How does a nanobody grip a surface where charged and greasy side chains sit side by side? This site on a helix-turn-helix type 11 domain-containing protein from Prevotellaceae offers arginine, lysine and methionine on a helix, beside polar and acidic loops. Nothing here has been made or assayed; structures and binding effects alike are predictions.

Target: MELRNEIHRLNSLHRLIKMCNTGSPDELAHKLHISKRHLYNVLDDLRALGAKIDYSRSDYTFYYTNSFELHLVLII

Starting nanobody: DVQLVESGGGLVQPGGSLRLSCAASGDISSINRMGWYRQAPGKQRELVATIGSNGRKIYADSVKGRFTISRDNAKNTVYLQMNSLRPEDTAVYYCNAIKALSVDYTYDYWGQGTLVTVSS

Predicted structure:
Amino acid sequence: MELRNEIHRLNSLHRLIKMCNTGSPDELAHKLHISKRHLYNVLDDLRALGAKIDYSRSDYTFYYTNSFELHLVLII
Amino acid sequence: DVQLVESGGGLVQPGGSLRLSCAASGDISSINRMGWYRQAPGKQRELVATIGSNGRKIYADSVKGRFTISRDNAKNTVYLQMNSLRPEDTAVYYCNAIKALSVDYTYDYWGQGTLVTVSS
Repeated sequence: MELRNEIHRLNSLHRLIKMCNTGSPDELAHKLHISKRHLYNVLDDLRALGAKIDYSRSDYTFYYTNSFELHLVLII
Repeated sequence: DVQLVESGGGLVQPGGSLRLSCAASGDISSINRMGWYRQAPGKQRELVATIGSNGRKIYADSVKGRFTISRDNAKNTVYLQMNSLRPEDTAVYYCNAIKALSVDYTYDYWGQGTLVTVSS
């Protein structure tokens, strides 16, 4: 159960960043039902997988600056 | 099932301008964002500019104030107006479209690229 929640959260974060529709860090943490500290840890996980992530203060969104793709599936 | 056709690349002097076009065709109903990436020799493909279906635009810091992305909804075409071009803008420019397939999936479509060379 916990692993499924983490995979879902990572996929949801990836989709929001990809669509440039995350909101501010506070808003994004609320959308994902996690603390801001946990959010930054998940963002660092994406960076460790090869993503380059910046934040736009004017558009209130995180976004990728490289062509990053994420393919996480749970096979059961 | 989505085709992207770029045009407008070429050779230009520093300080010059070019306008890139990218026409989307095929199954385009669920395209959420379109944009431009570029890749210089030996470098990663990097974001230049992107525009959402709601008209919201994001630019890389290196091109802000010089490049403008725009979209013609009737033609399903996005444009990149590139002004005040510099040698470091030399790259192959790729059109990108992002399609939302489901809550868990997006899919990227890419054009074949158009070369922009900024050189004296």

Numbering is sequential along each chain, following no antibody scheme. Residues are the binder's unless marked as the target's.

With valine in place of Ile98 and aspartate in place of Ala100, is binding tighter or looser?

Prediction: Tighter. In CDR3, Val98 keeps isoleucine's contacts with target Lys18 and Met19. Where alanine only grazes target Met19, Asp100 rests against it and forms a salt bridge with target Arg15, a plausible source of the gain. This mutant becomes the running best.

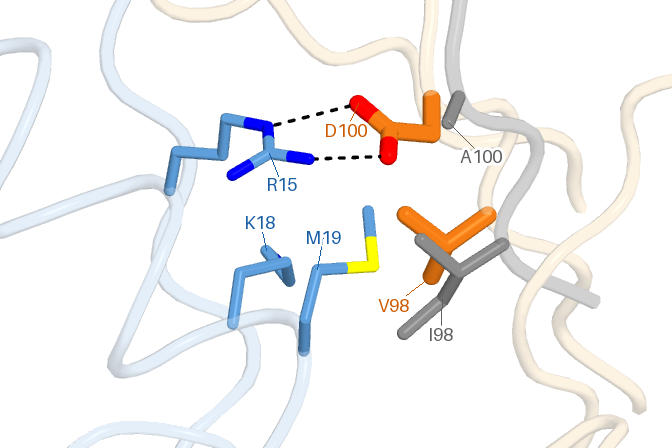
Val98 and Asp100 near target Arg15, Lys18 and Met19, with old side chains gray, new ones orange and target residues blue. Dashes in these pictures mark polar contacts in a single prediction; only those that persist from model to model count as bonds in the text.

Gain, loss or no change from methionine in place of Arg33 and proline in place of Val103?

Prediction: A large loss. Met33 in CDR1 still meets target Met19 and Cys20, and position 103 stays peripheral. Neighboring CDR3 contacts disappear, including Ser102's backbone hydrogen bond to target Arg15. Either edit could be responsible.

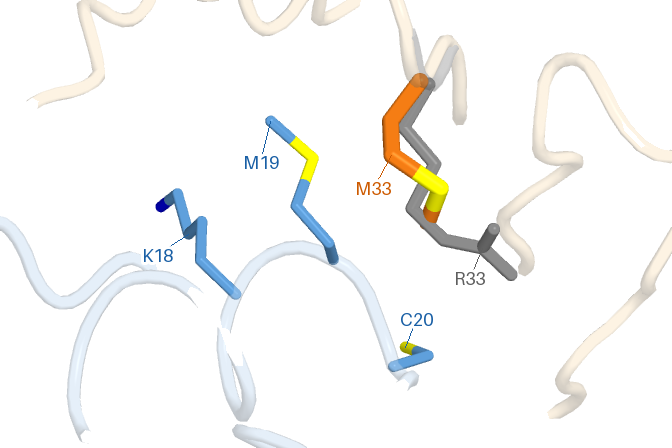
Methionine in place of Arg33, near target Lys18, Met19 and Cys20.

What happens with aspartate in place of Lys57, leucine in place of both Val98 and Thr106, and glutamate in place of Asp104?

Prediction: Binding decreases sharply, and no reliable pose emerges. The leucines may crowd the helix around target Met19, while longer glutamate may forfeit Asp104's hydrogen bonds to target His8 and Ser12.

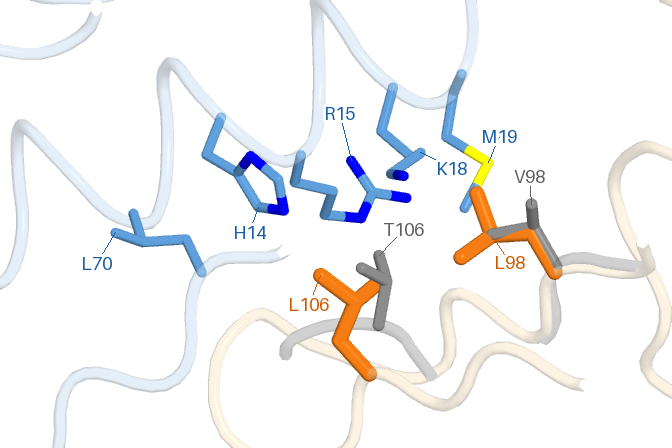
Leu98 and Leu106 laid onto the earlier pose, near target Arg15, Lys18 and Met19.

Do proline in place of Asn32, leucine in place of Arg33, asparagine in place of Ile58 and glutamine in place of Val103 undermine the running best?

Prediction: Yes, severely. The binder docks differently. Position 32 leaves target Met19, and position 58 in CDR2 trades nonpolar packing, including against target Tyr63, for hydrogen bonds to the target backbone.

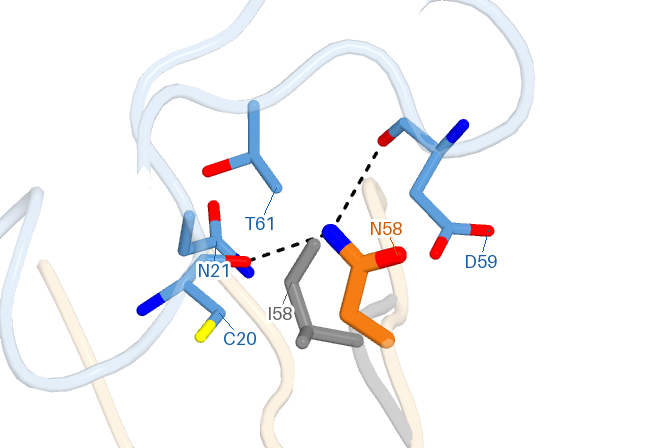
Asparagine in place of Ile58 near target Cys20 and Asp59, with the old binder laid onto the new pose.

Would tryptophan in place of Asp100 and phenylalanine in place of Tyr105 be a step backward?

Prediction: Yes, binding worsens greatly. Tryptophan lies against target Arg15 but, being neutral, cannot keep the salt bridge. Phe105 loses tyrosine's contact with target His71.

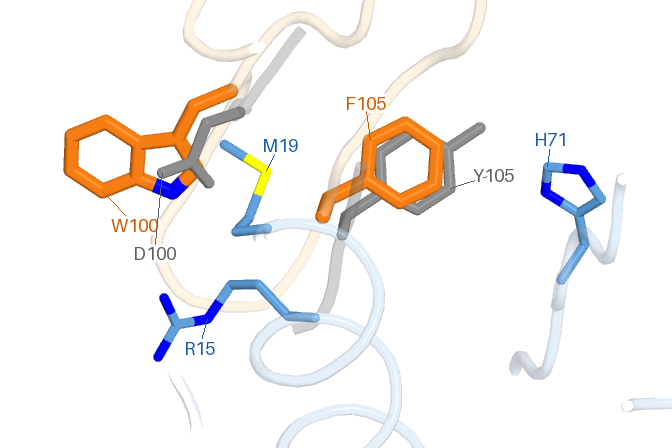
Trp100 and Phe105, with target Arg15, Met19 and His71.

Better, worse or equivalent: glycine in place of Lys57, alanine in place of Val98, lysine in place of Asp100 and histidine in place of Ser102?

Prediction: A far worse binder. Lys100 puts positive charge beside target Arg15, and His102 loses the backbone hydrogen bond to it. These costs probably outweigh new polar contacts elsewhere.

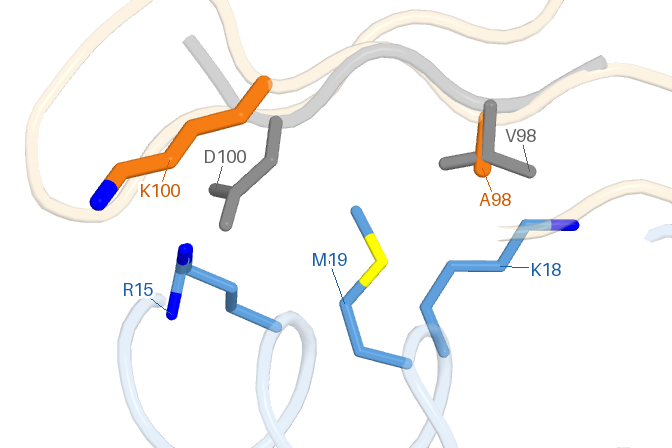
Ala98 and Lys100, with target Arg15, Lys18 and Met19.

Is binding tighter or looser with methionine in place of Arg33, proline in place of Val103 and valine in place of Thr106?

Prediction: Much looser. Val106 adds contact with target Lys18, but position 33 loses target Met19, and Tyr107 leaves target His71.

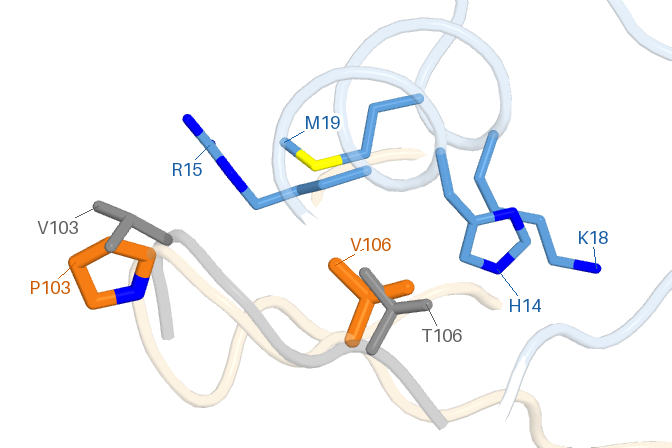
Val106 and Pro103, with target Arg15, Lys18 and Met19.

Gain, loss or no change from threonine in place of Lys57 and proline in place of Val103?

Prediction: Essentially no change, so neither edit is kept. Both positions at most skim the target. Proline appears tolerable here, which points suspicion at Met33 in the earlier proline mutants.

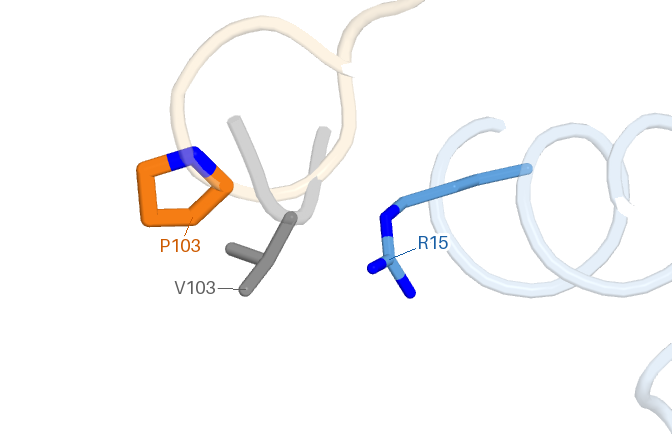
Proline in place of Val103, with target Arg15.

What happens with methionine in place of Arg33, isoleucine in place of Val98, and alanine in place of both Asp100 and Val103?

Prediction: Binding decreases steeply. Positions 33 and 98 keep their packing partners, but Ala100 cannot pair with target Arg15, and Trp110 loses its hydrogen bond to target Glu69.

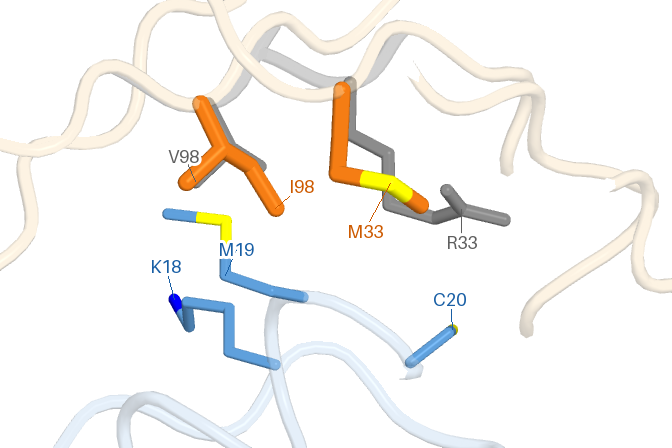
Met33 and Ile98, with target Lys18, Met19 and Cys20.

Do lysine in place of Arg56, glutamate in place of Ser102, methionine in place of Tyr105 and glycine in place of Asp108 undermine the running best?

Prediction: Yes, badly. Lys56 still hydrogen-bonds to the target backbone, so the damage more likely lies in CDR3. Gly108 gives up a salt bridge with target Lys18, while positions 102 and 105 release target Arg15 and His71, respectively.

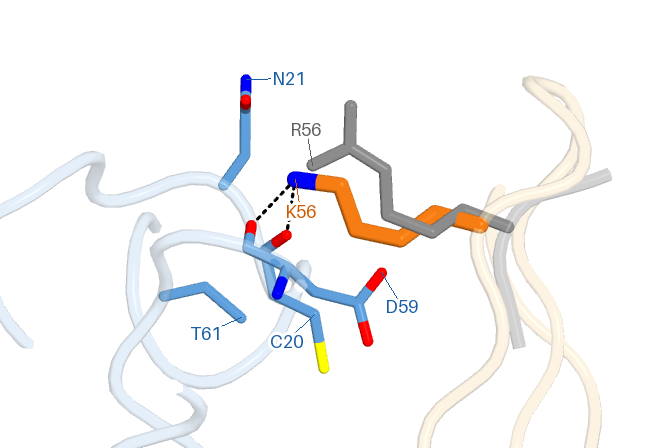
Lysine in place of Arg56, near target Cys20 and Asp59.

Would leucine in place of Ile31, proline in place of Val103 and valine in place of Thr106 be a step backward?

Prediction: No, a step forward, and the new running best. Valine swaps threonine's hydroxyl for a methyl and reaches target Lys18 as well as target Arg15 and Met19, plausibly suiting their hydrocarbon stretches. Leu31 has no lasting contact, and Pro103 very little. The similar mutant with Met33 and Ile31 fares far worse, again suggesting that Arg33 matters.

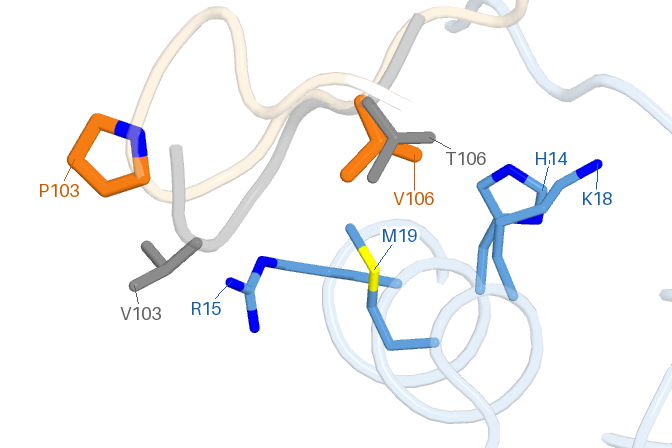
Val106 and Pro103, with target His14, Arg15, Lys18 and Met19.

Better, worse or equivalent: lysine in place of Arg33, tyrosine in place of Ile58, threonine in place of Asp100 and phenylalanine in place of Pro103?

Prediction: A far worse binder, with no dependable pose to inspect. Threonine removes the charge facing target Arg15, and lysine may not reproduce Arg33's hydrogen bond to the backbone of target Met19.

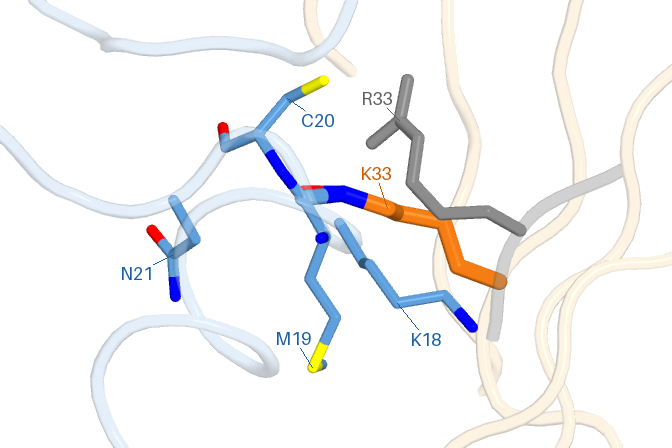
Lysine in place of Arg33, with target Met19 and Cys20.

Is binding tighter or looser with proline in place of Thr50, arginine in place of Lys57 and valine in place of Pro103?

Prediction: Much looser. Pro50 and Val103 gain packing against target Cys20 and Ser12, respectively, while position 57 stays marginal. However, Arg33 leaves target Cys20 and shifts its hydrogen bond from target Met19 to target Lys18. Proline, lacking a backbone NH, may distort CDR2 and displace it.

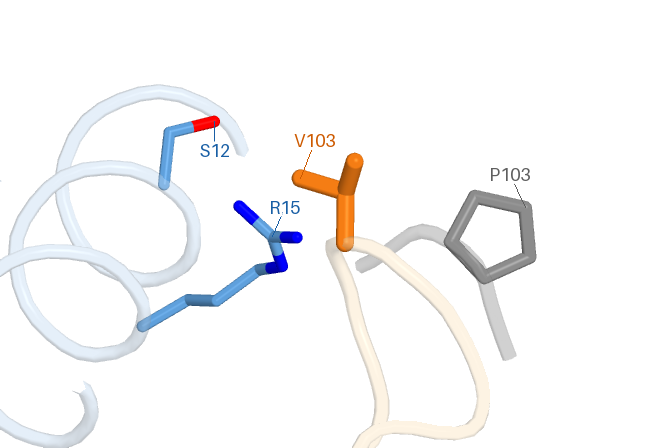
Valine in place of Pro103, near target Ser12 and Arg15.

Gain, loss or no change from aspartate in place of both Asn32 and Asn54, threonine in place of Lys57 and glutamate in place of Tyr107?

Prediction: Gain, and all four edits carry forward. Their own contacts do not explain it: Asp32 still meets target Met19, positions 54 and 57 contribute little or no contact, and Glu107 leaves target His71. Added negative charge may suit the basic helix. Elsewhere, Ser102 regains its hydrogen bond to target Arg15, and Asp104 settles against target His8 and Asn11.

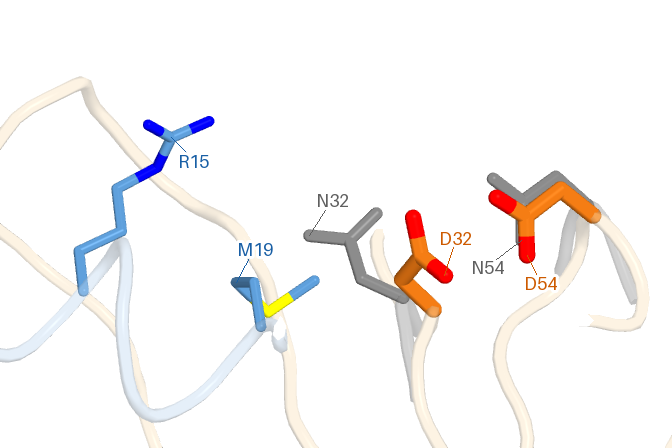
Asp32 and Asp54, with target Arg15 and Met19.

What happens with alanine in place of both Asp100 and Pro103, and serine in place of Asp108?

Prediction: Binding decreases. Ser108 replaces a like-charge encounter with target Glu69 by a hydrogen bond, apparently too little to offset losing the salt bridges to target Arg15 and Lys18.

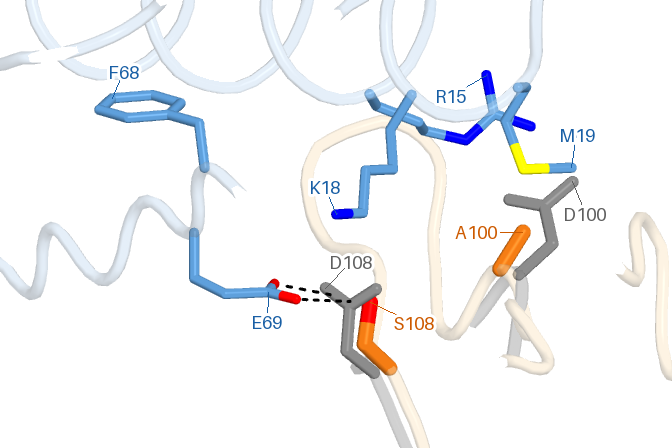
Ser108 and Ala100, with target Arg15, Lys18 and Glu69.

Do valine in place of Asp32, leucine in place of both Arg33 and Val106, and threonine in place of Ile58 undermine the running best?

Prediction: Yes, heavily, leaving no trustworthy pose. Leucine's side chain cannot supply Arg33's hydrogen bond, threonine offers target Cys20 and Tyr63 less nonpolar surface, and Leu106 may crowd the helix.

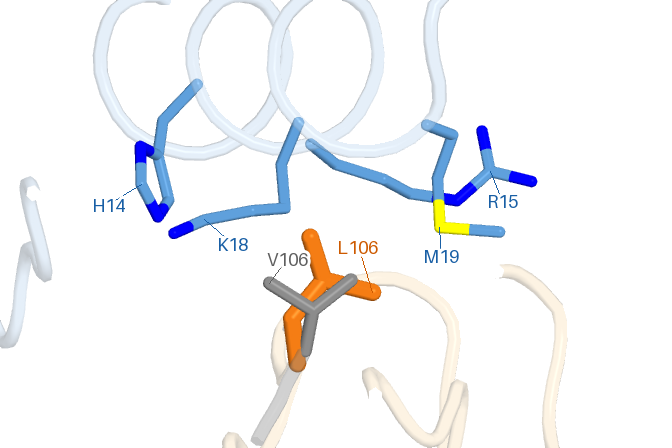
Leucine in place of Val106, laid onto the earlier pose near target Arg15, Lys18 and Met19.

The best design overall is the mutant that introduces Asp32, Asp54, Thr57 and Glu107, predicted to bind far better than the starting nanobody.

Final sequence: DVQLVESGGGLVQPGGSLRLSCAASGDISSLDRMGWYRQAPGKQRELVATIGSDGRTIYADSVKGRFTISRDNAKNTVYLQMNSLRPEDTAVYYCNAVKDLSPDYVEDYWGQGTLVTVSS

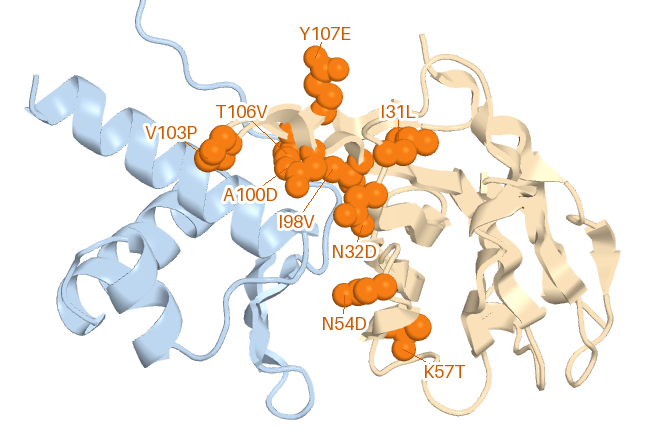
The final complex, target pale blue and binder pale orange, with side chains changed from the start as orange spheres.

The predictions favor acidic side chains at 100 and 108, facing target Arg15 and Lys18, and compact nonpolar ones at 98 and 106, around target Met19. They favor Arg33, bonded to that methionine's backbone, and nonpolar Ile58 against target Cys20 and Tyr63. Framework residues Tyr37, Arg45, Leu47 and Trp110, never edited, hold the target's stretch from Tyr63 to Glu69.

Because edits always come in groups, these preferences are inferences. The predictions argue against replacing Arg33, even with lysine, against neutral or positive side chains at 100, and, less certainly, against leucine at 98 or 106 and proline at 50.